How does a small protein grip a surface that mixes oily side chains with positive charges? The target, a helix-turn-helix transcriptional regulator from Pseudomonadota, offers valines, prolines and a phenylalanine interspersed with arginines. Burying the first kind is generally favorable, while burying an arginine is costly unless a polar partner replaces the water around it.

The target sequence is: MDTAECTGDKPCPLRELLSRLGDKWSLLTIMALAKAGENPCRFSELMRNINGISQRMLTTTLRHLERDGVISRRVYAEVPPRVEYALTERGRSLLIPVKSLVTWVEGNWPEIEKARNAFDASQ

The starting binder, a nanobody, is: EVQLVESGGGLVQTGGSLRLSCTASGSILDFLFMGWYRQVPGTQYELVAGIFLDGDTKYEDSVKGRFTISRDNAKNTLYLQMNSLKPEDTGMYYCAGEDVLTGASSWGQGTQVTVSS

Backbone model:
């Protein structure tokens, strides 16, 4: 997709997806699920593994990720009742660009901080 | 500890209706998922209908269109409206839920539903 197509008035898939996946809770939830490997996670495990997330924020985040087909939610018809979340195949394919972005940030953050400090000092 | 108490079971003729209630001793919003399960003695439990904290619902195929799950958050009560009842719906009905924060299960004592031909 050409980024120039996202500057007009028409719907833009990149803009739509970034508004949902560009927040820290969505990325942190995807990374927490990826860390579990092939094992699905329970809501309570995600709450414990994502530092600082509230129940309301995790609920909203999971709903959005499920709506976009990035995660799946499974209810087991066994006793006791159990609900689990996992990355879909689409969600796993998203890890490639996400990890690339993380790597770029880690490599560039010191120079970004230096530039920010220089800018702030010149004001 | 949250306790779940079912009520509303009874004997009903084929084609009749019943409404089951499940009252929680605490907030039903503490459950990620609540459901109605049924069992004929000597068989495995099956999930009949469930409702997620976000309001999404799930039904067993054999009850779709006949049963409706709902809740009243102010009364901390879960409902199962059962219409067009059939003899195969006969069984002990249990209310159960998974705590959103701990993952612990809560399970009621059950209410009997008997559908006569």
């Amino acid at each position: 997709m050409d980024t120039a197509e996202c500057t007009g008035d028409k719907p833009c898939p990149l803009r739509e997806l970034l508004s949902r996946l560009g927040d820290k809770w969505s990325l942190l939830t995807i990374m927490a699920l990826a860390k579990a490997g092939e094992n699905p996670c329970r809501f309570s495990e995600l709450m414990r593994n994502i530092n600082g997330i509230s129940q309301r924020m995790l609920t909203t985040t999971l709903r959005h990720l499920e709506r976009d087909g990035v995660i799946s939610r499974r209810v087991y018809a066994e006793v006791p009742p159990r609900v689990e979340y996992a990355l879909t195949e689409r969600g796993r394919s998203l890890l490639i660009p996400v990890k690339s972005l993380v790597t770029w940030v880690e490599g560039n953050w010191p120079e970004i901080e230096k530039a920010r400090n220089a800018f702030d000092a010149s004001q | 500890e949250v306790q779940l108490v079912e009520s509303g079971g009874g004997l009903v003729q084929t084609g009749g209706s019943l409404r089951l209630s499940c009252t929680a001793s605490g907030s039903i919003l503490d459950f990620l998922f609540m459901g109605w399960y049924r069992q004929v003695p000597g068989t495995q439990y099956e999930l009949v209908a469930g409702i997620f904290l976000d309001g999404d619902t799930k039904y067993e195929d054999s009850v779709k269109g006949r049963f409706t799950i709902s809740r009243d958050n102010a009364k901390n009560t879960l409902y199962l409206q059962m219409n067009s009842l059939k003899p195969e719906d006969t069984g002990m009905y249990y209310c159960a839920g998974e705590d959103v924060l701990t993952g612990a299960s809560s399970w009621g004592q059950g209410t009997q539903v008997t559908v006569s031909s």

Residues are numbered sequentially along each chain, without an antibody numbering scheme. Every structure here is predicted, and every verdict on binding is computed from those structures rather than measured. Each candidate carries one or more swaps in the binder and is compared with the incumbent, the best design so far.

Q: What happens with L32A+E98V, in CDR1 and CDR3?

A: The candidate scores below the starting design. Binder L32 rests against target F43 and V83, while binder E98 forms a salt bridge with target R42 and a hydrogen bond to the backbone of V83. Alanine offers less nonpolar surface, and valine can supply neither polar bond. The variant cannot be placed reliably on the target, and either swap could be responsible.

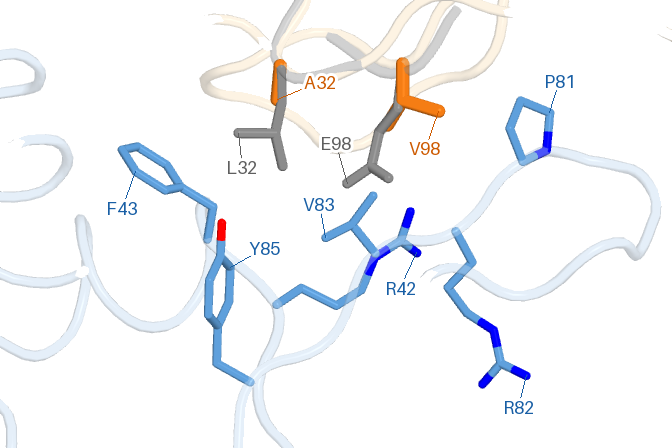
L32A+E98V is laid onto the earlier pose near target R42, F43 and V83, with old side chains gray, new ones orange and target residues blue. Here and below, any dashes link polar atoms that lie close in one sampled model; the description keeps to bonds found in a majority of the models.

Q: How does L32R fare on its own?

A: It is predicted to impair binding. Arginine brings a long, charged side chain to the spot where leucine meets target F43 and V83. No trustworthy complex emerges, but a reasonable inference is that this nonpolar patch accommodates such a residue poorly.

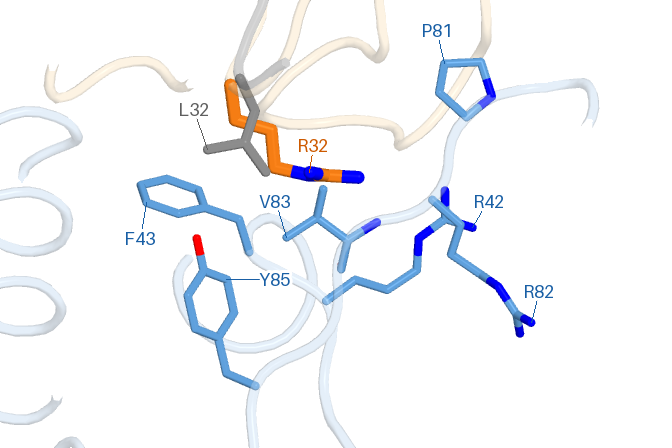
L32R is shown with target R42, F43 and V83.

Q: What does L101K+S105G do to CDR3?

A: The modelled interaction gets stronger, and this candidate becomes the incumbent. Binder L101 only grazes target S44, M47, R48 and Q55, and lysine stays just as peripheral. Binder S105 lies against target P80 and P81, whereas glycine merely brushes P80.

Elsewhere, binder F33 gains target P81, Y37 gains V79 and L53 gains Q55, while binder L47 loses A77 and W107 loses P81. The nanobody may be settling a little differently, but neither swap can be credited alone.

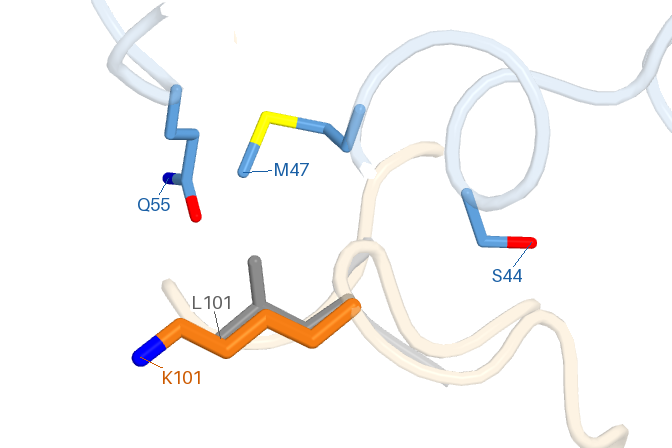
L101K is shown with target S44, M47 and Q55.

Q: What follows from D54I+D56S in CDR2?

A: This pair scores far below the incumbent. Binder D54 forms salt bridges with target R63 and R73, and binder D56 also pairs with R73. Isoleucine and serine remove the negative charge facing those arginines, which plausibly explains why no dependable binding arrangement is found. The share of each swap is unknown.

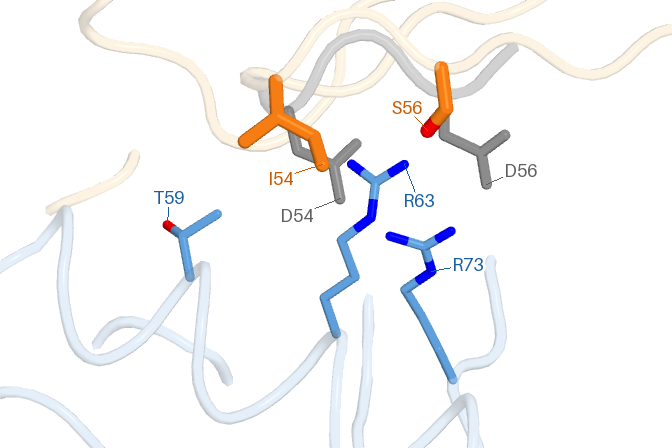
D54I+D56S is laid onto the earlier pose beside target T59, R63 and R73.

Q: And E98G, in CDR3?

A: It is predicted to diminish binding sharply, and the nanobody's placement becomes uncertain. Glycine has no side chain to reach target R42 or the backbone of V83, and it may also loosen the loop. Together with the earlier candidate containing E98V, this suggests that the glutamate is an anchor.

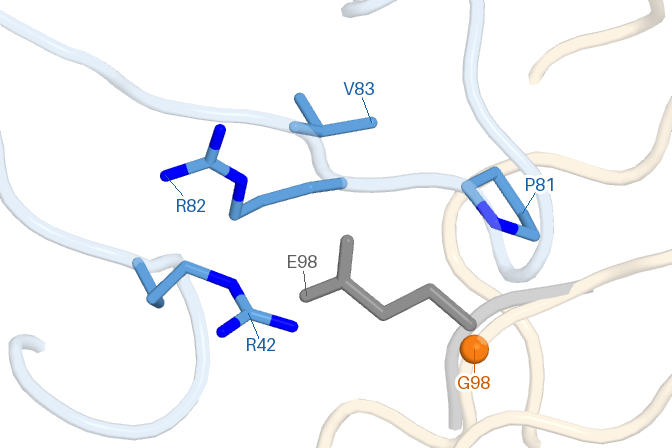
E98G is laid onto the earlier pose near target R42 and V83.

Q: What is the effect of G103Q, further along CDR3?

A: The score is essentially unchanged, so the incumbent stays. Binder G103 hydrogen bonds to target R42 through its backbone. Glutamine lies against both R42 and S44 and hydrogen bonds to them. Binder L47 also regains target A77, but A96 loses P81 and W107 loses V79. These gains and losses may cancel, and new hydrogen bonds often add little when they replace bonds to water.

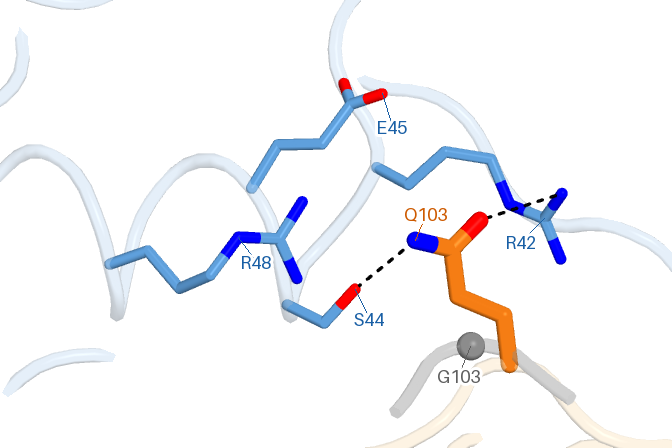
G103Q is shown with target R42, S44, E45 and R48.

Q: How does the design respond to V100A in CDR3?

A: The swap is predicted to improve binding and is carried forward. Alanine keeps the valine's contacts with target F43 and Q55 and adds a backbone-to-backbone hydrogen bond with target S44. The backbone of binder L29 also gains a hydrogen bond to target Q55. The smaller side chain probably lets the main chain approach more closely.

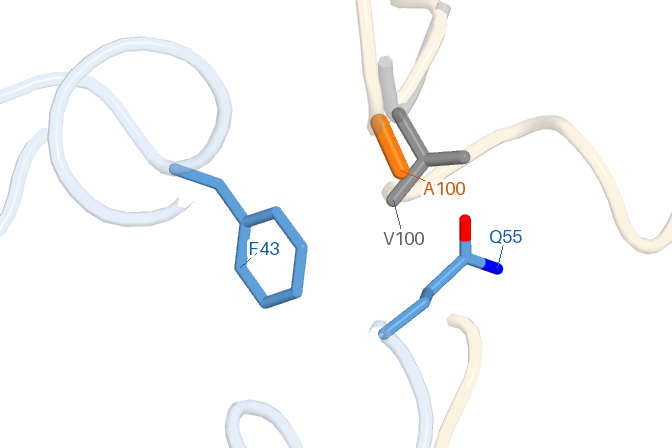
V100A is shown with target F43 and Q55.

Q: What about A96W, at the base of CDR3?

A: The modelled interaction gets much weaker. Binder A96 sits against target P81, in a loop that the nanobody's framework also touches. Tryptophan can stack well on proline, but only given room. The prediction settles on no clear complex, so crowding is a likely explanation rather than an observed one.

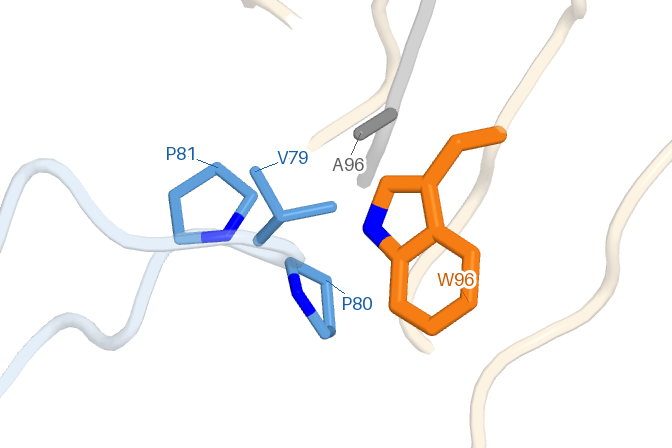
A96W is shown with target V79, P80 and P81.

Q: Where does F52E, in CDR2, leave the design?

A: It scores far below the incumbent, with no credible docking. The binder's F52 ring lies across target R73, V75 and V83. Glutamate might seem a natural partner for the arginine, but it would also put a charge against the valines. Losing their nonpolar cover probably outweighs any attraction to R73.

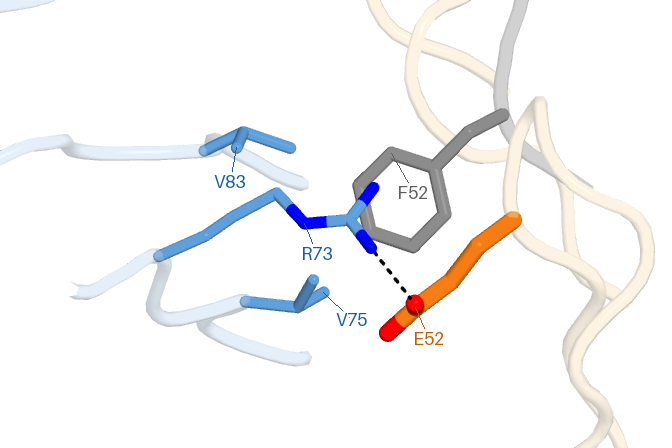
F52E is shown with target R73, V75 and V83.

Q: What does L32V bring to CDR1?

A: It is predicted to boost binding greatly, and this candidate takes over as incumbent. Valine touches target F43 and V83 just as leucine does, so the contacts alone do not explain the gain. A shorter, branched side chain may fit more comfortably while keeping the nonpolar character that arginine lacks.

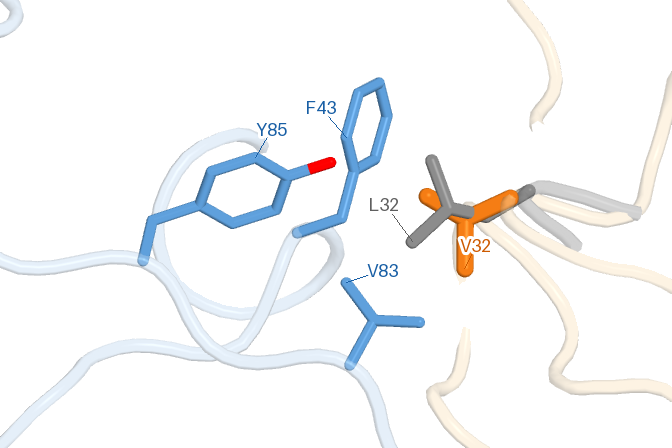
L32V is shown with target F43, V83 and Y85.

Q: How does F33R+G97N, spanning CDR1 and CDR3, compare?

A: Predicted binding falls steeply, and the complex is no longer well defined. Binder F33 covers target V75, P81 and V83, while binder G97 only skims P80 and P81. Arginine on that oily surface is the more obvious suspect, but asparagine could also disturb CDR3, and the pair does not separate the two.

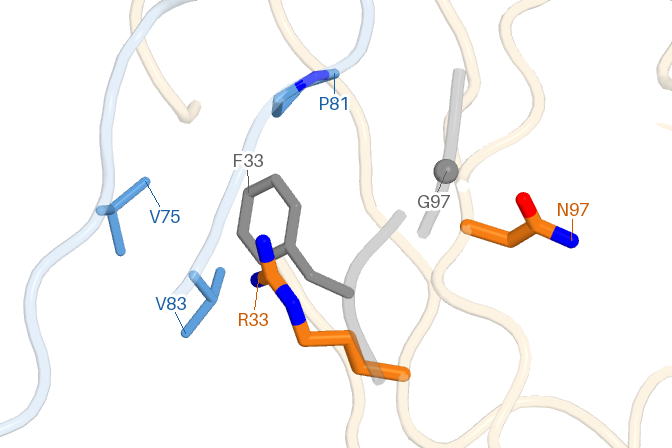
F33R+G97N is shown with target V75, P81 and V83.

Q: What comes of F52K+K101S, in CDR2 and CDR3?

A: The candidate scores far below the incumbent and finds no convincing position on the target. Lysine replaces the ring on target V75 and V83 and brings positive charge close to target R73. Binder K101 has only glancing contact with target S44, R48 and Q55. The F52E result points toward position 52 as the cause, though K101S may contribute.

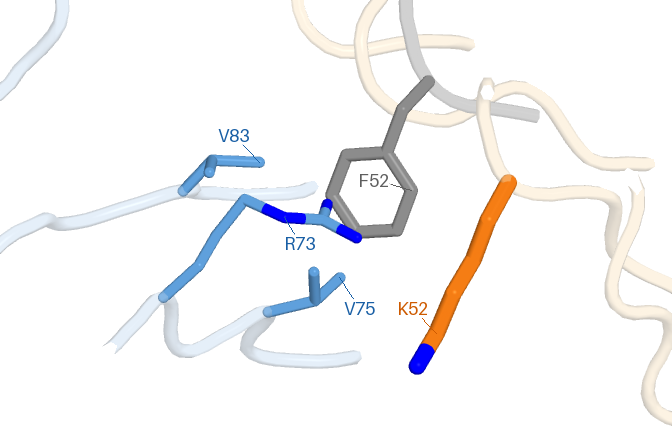
F52K is shown with target R73, V75 and V83.

Q: And if the swap at that position is F52L?

A: The modelled interaction gets weaker. Leucine still reaches target R73, V75 and V83, and the complex holds together in the prediction, unlike those with a charged residue here. Nonpolar character seems to preserve the arrangement, while a broad, flat ring probably covers the valines and the arginine better.

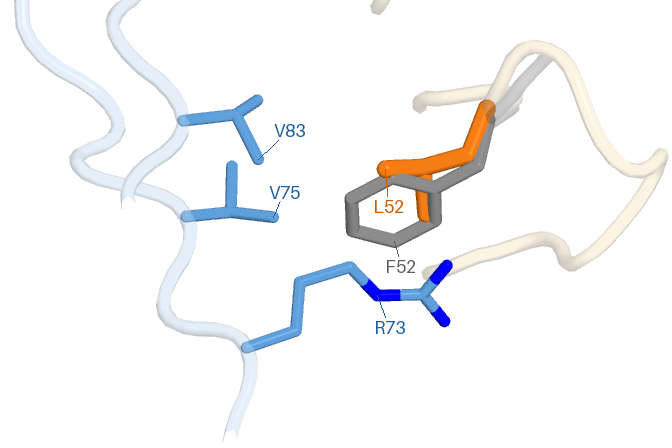
F52L is shown with target R73, V75 and V83.

Q: What does D54Y do in CDR2?

A: It is predicted to impair binding. Tyrosine leans on target T59 and R63 and hydrogen bonds to target E66 and R73, but the aspartate's salt bridges to R63 and R73 are gone. Binder E98 gains contact with target P81, and binder Y37 loses A77. Reaching more residues apparently does not make up for the missing charge.

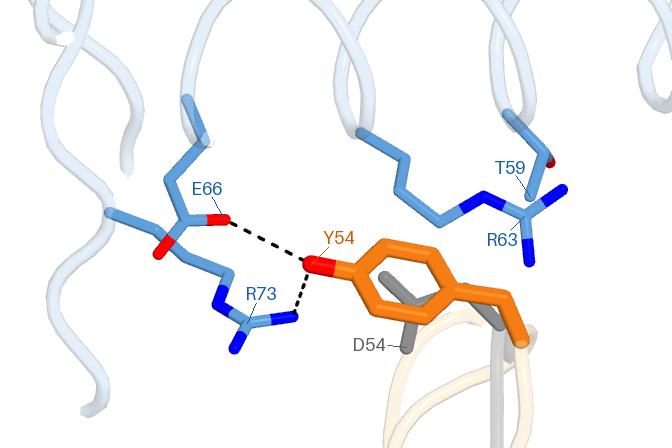
D54Y is shown with target T59, R63, E66 and R73.

Q: How does K58N, also in CDR2, turn out?

A: It scores level with the incumbent and is not kept. Binder K58 lies along target V75, which the shorter asparagine hardly reaches, while binder Y37 picks up target E78. The lysine's contact appears dispensable, perhaps because binder F33 and F52 already cover V75.

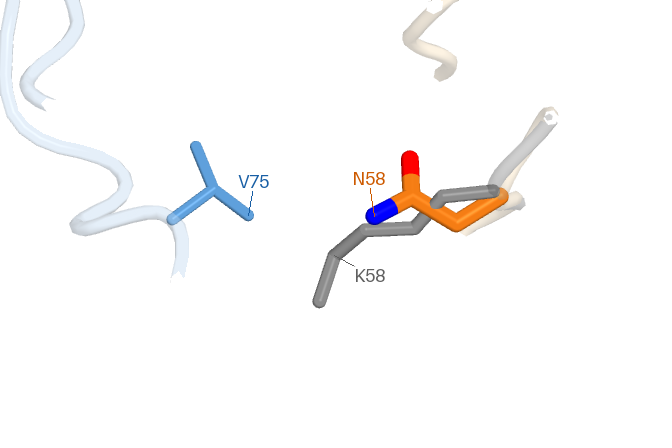
K58N is shown with target V75.

Q: What happens with G97T in CDR3?

A: Predicted binding holds about steady, and the incumbent remains. Like glycine, threonine makes only slight contact with target P80 and P81, and binder Y37 loses target A77. The position seems to tolerate a modest side chain without putting it to use.

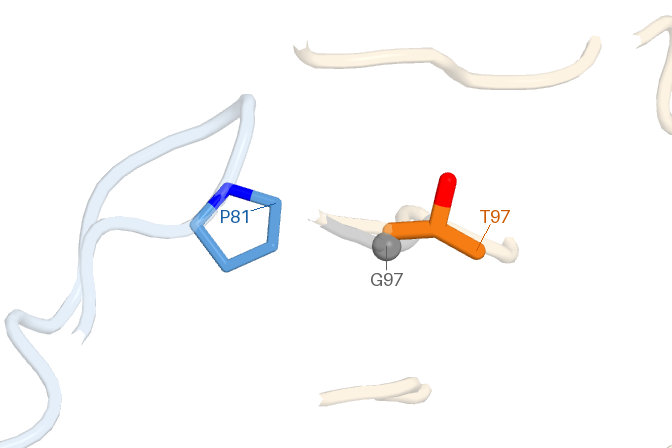
G97T is shown with target P81.

Q: What is the result of D56Q+A96F, in CDR2 and CDR3?

A: The modelled interaction gets far weaker, and the nanobody shifts on the target. Binder residue 56 trades its salt bridge with target R73 for contact with R63. At position 96, where alanine now only brushes target P81, phenylalanine spreads over V75, P81 and V83. Binder F33 leaves target V75 and P81 for R73, binder F52 picks up T59 and R63, and binder L29 loses its hydrogen bond to Q55.

The new ring appears to displace F33, consistent with the crowding suspected for A96W. The lost charge could matter too, so neither swap takes the blame alone.

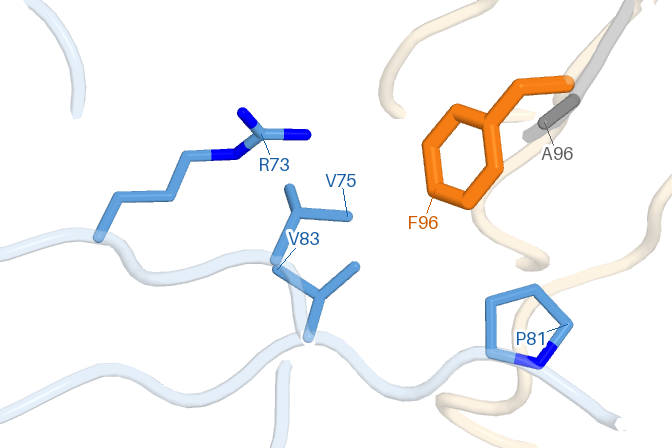
A96F is shown with target R73, V75, P81 and V83, with the old binder laid onto the new pose.

The best design overall carries L32V+V100A+L101K+S105G. It scores far above the start, and its predicted interface is moderately confident.

Its sequence is: EVQLVESGGGLVQTGGSLRLSCTASGSILDFVFMGWYRQVPGTQYELVAGIFLDGDTKYEDSVKGRFTISRDNAKNTLYLQMNSLKPEDTGMYYCAGEDAKTGAGSWGQGTQVTVSS

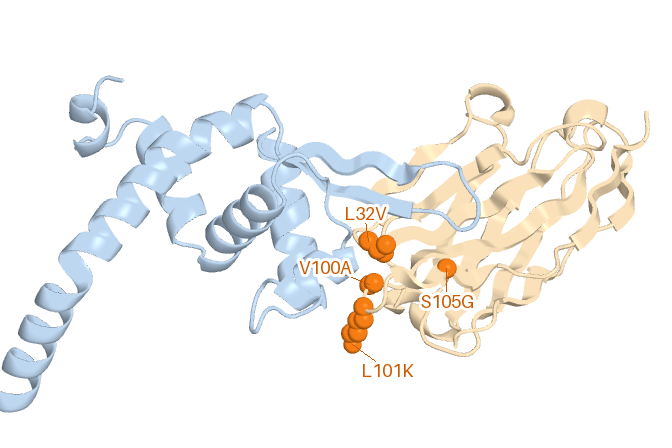
The whole final complex is shown with the target pale blue, the binder pale orange and the side chains that differ from the start as orange spheres.

For this target, the predictions favor nonpolar cover over F43, V75, P81 and V83, supplied by a compact valine at binder position 32 and phenylalanines at 33 and 52. Around that patch they favor acids: binder D54 and D56 facing target R63 and R73, and binder E98 facing R42. The evidence for F33 and D56 comes only from paired swaps. Binder Y37, Y45, L47 and W107 complete the modelled interface along the target loop from A77 to P81.

Small side chains are preferred at binder positions 96 and 100, where alanine seems to allow a close approach. K101 and G105 are supported as a pair, while the swaps tried at 58, 97 and 103 make little difference. The predictions argue against putting charge on the nonpolar patch, removing the acids that meet the arginines, or placing a large ring at position 96.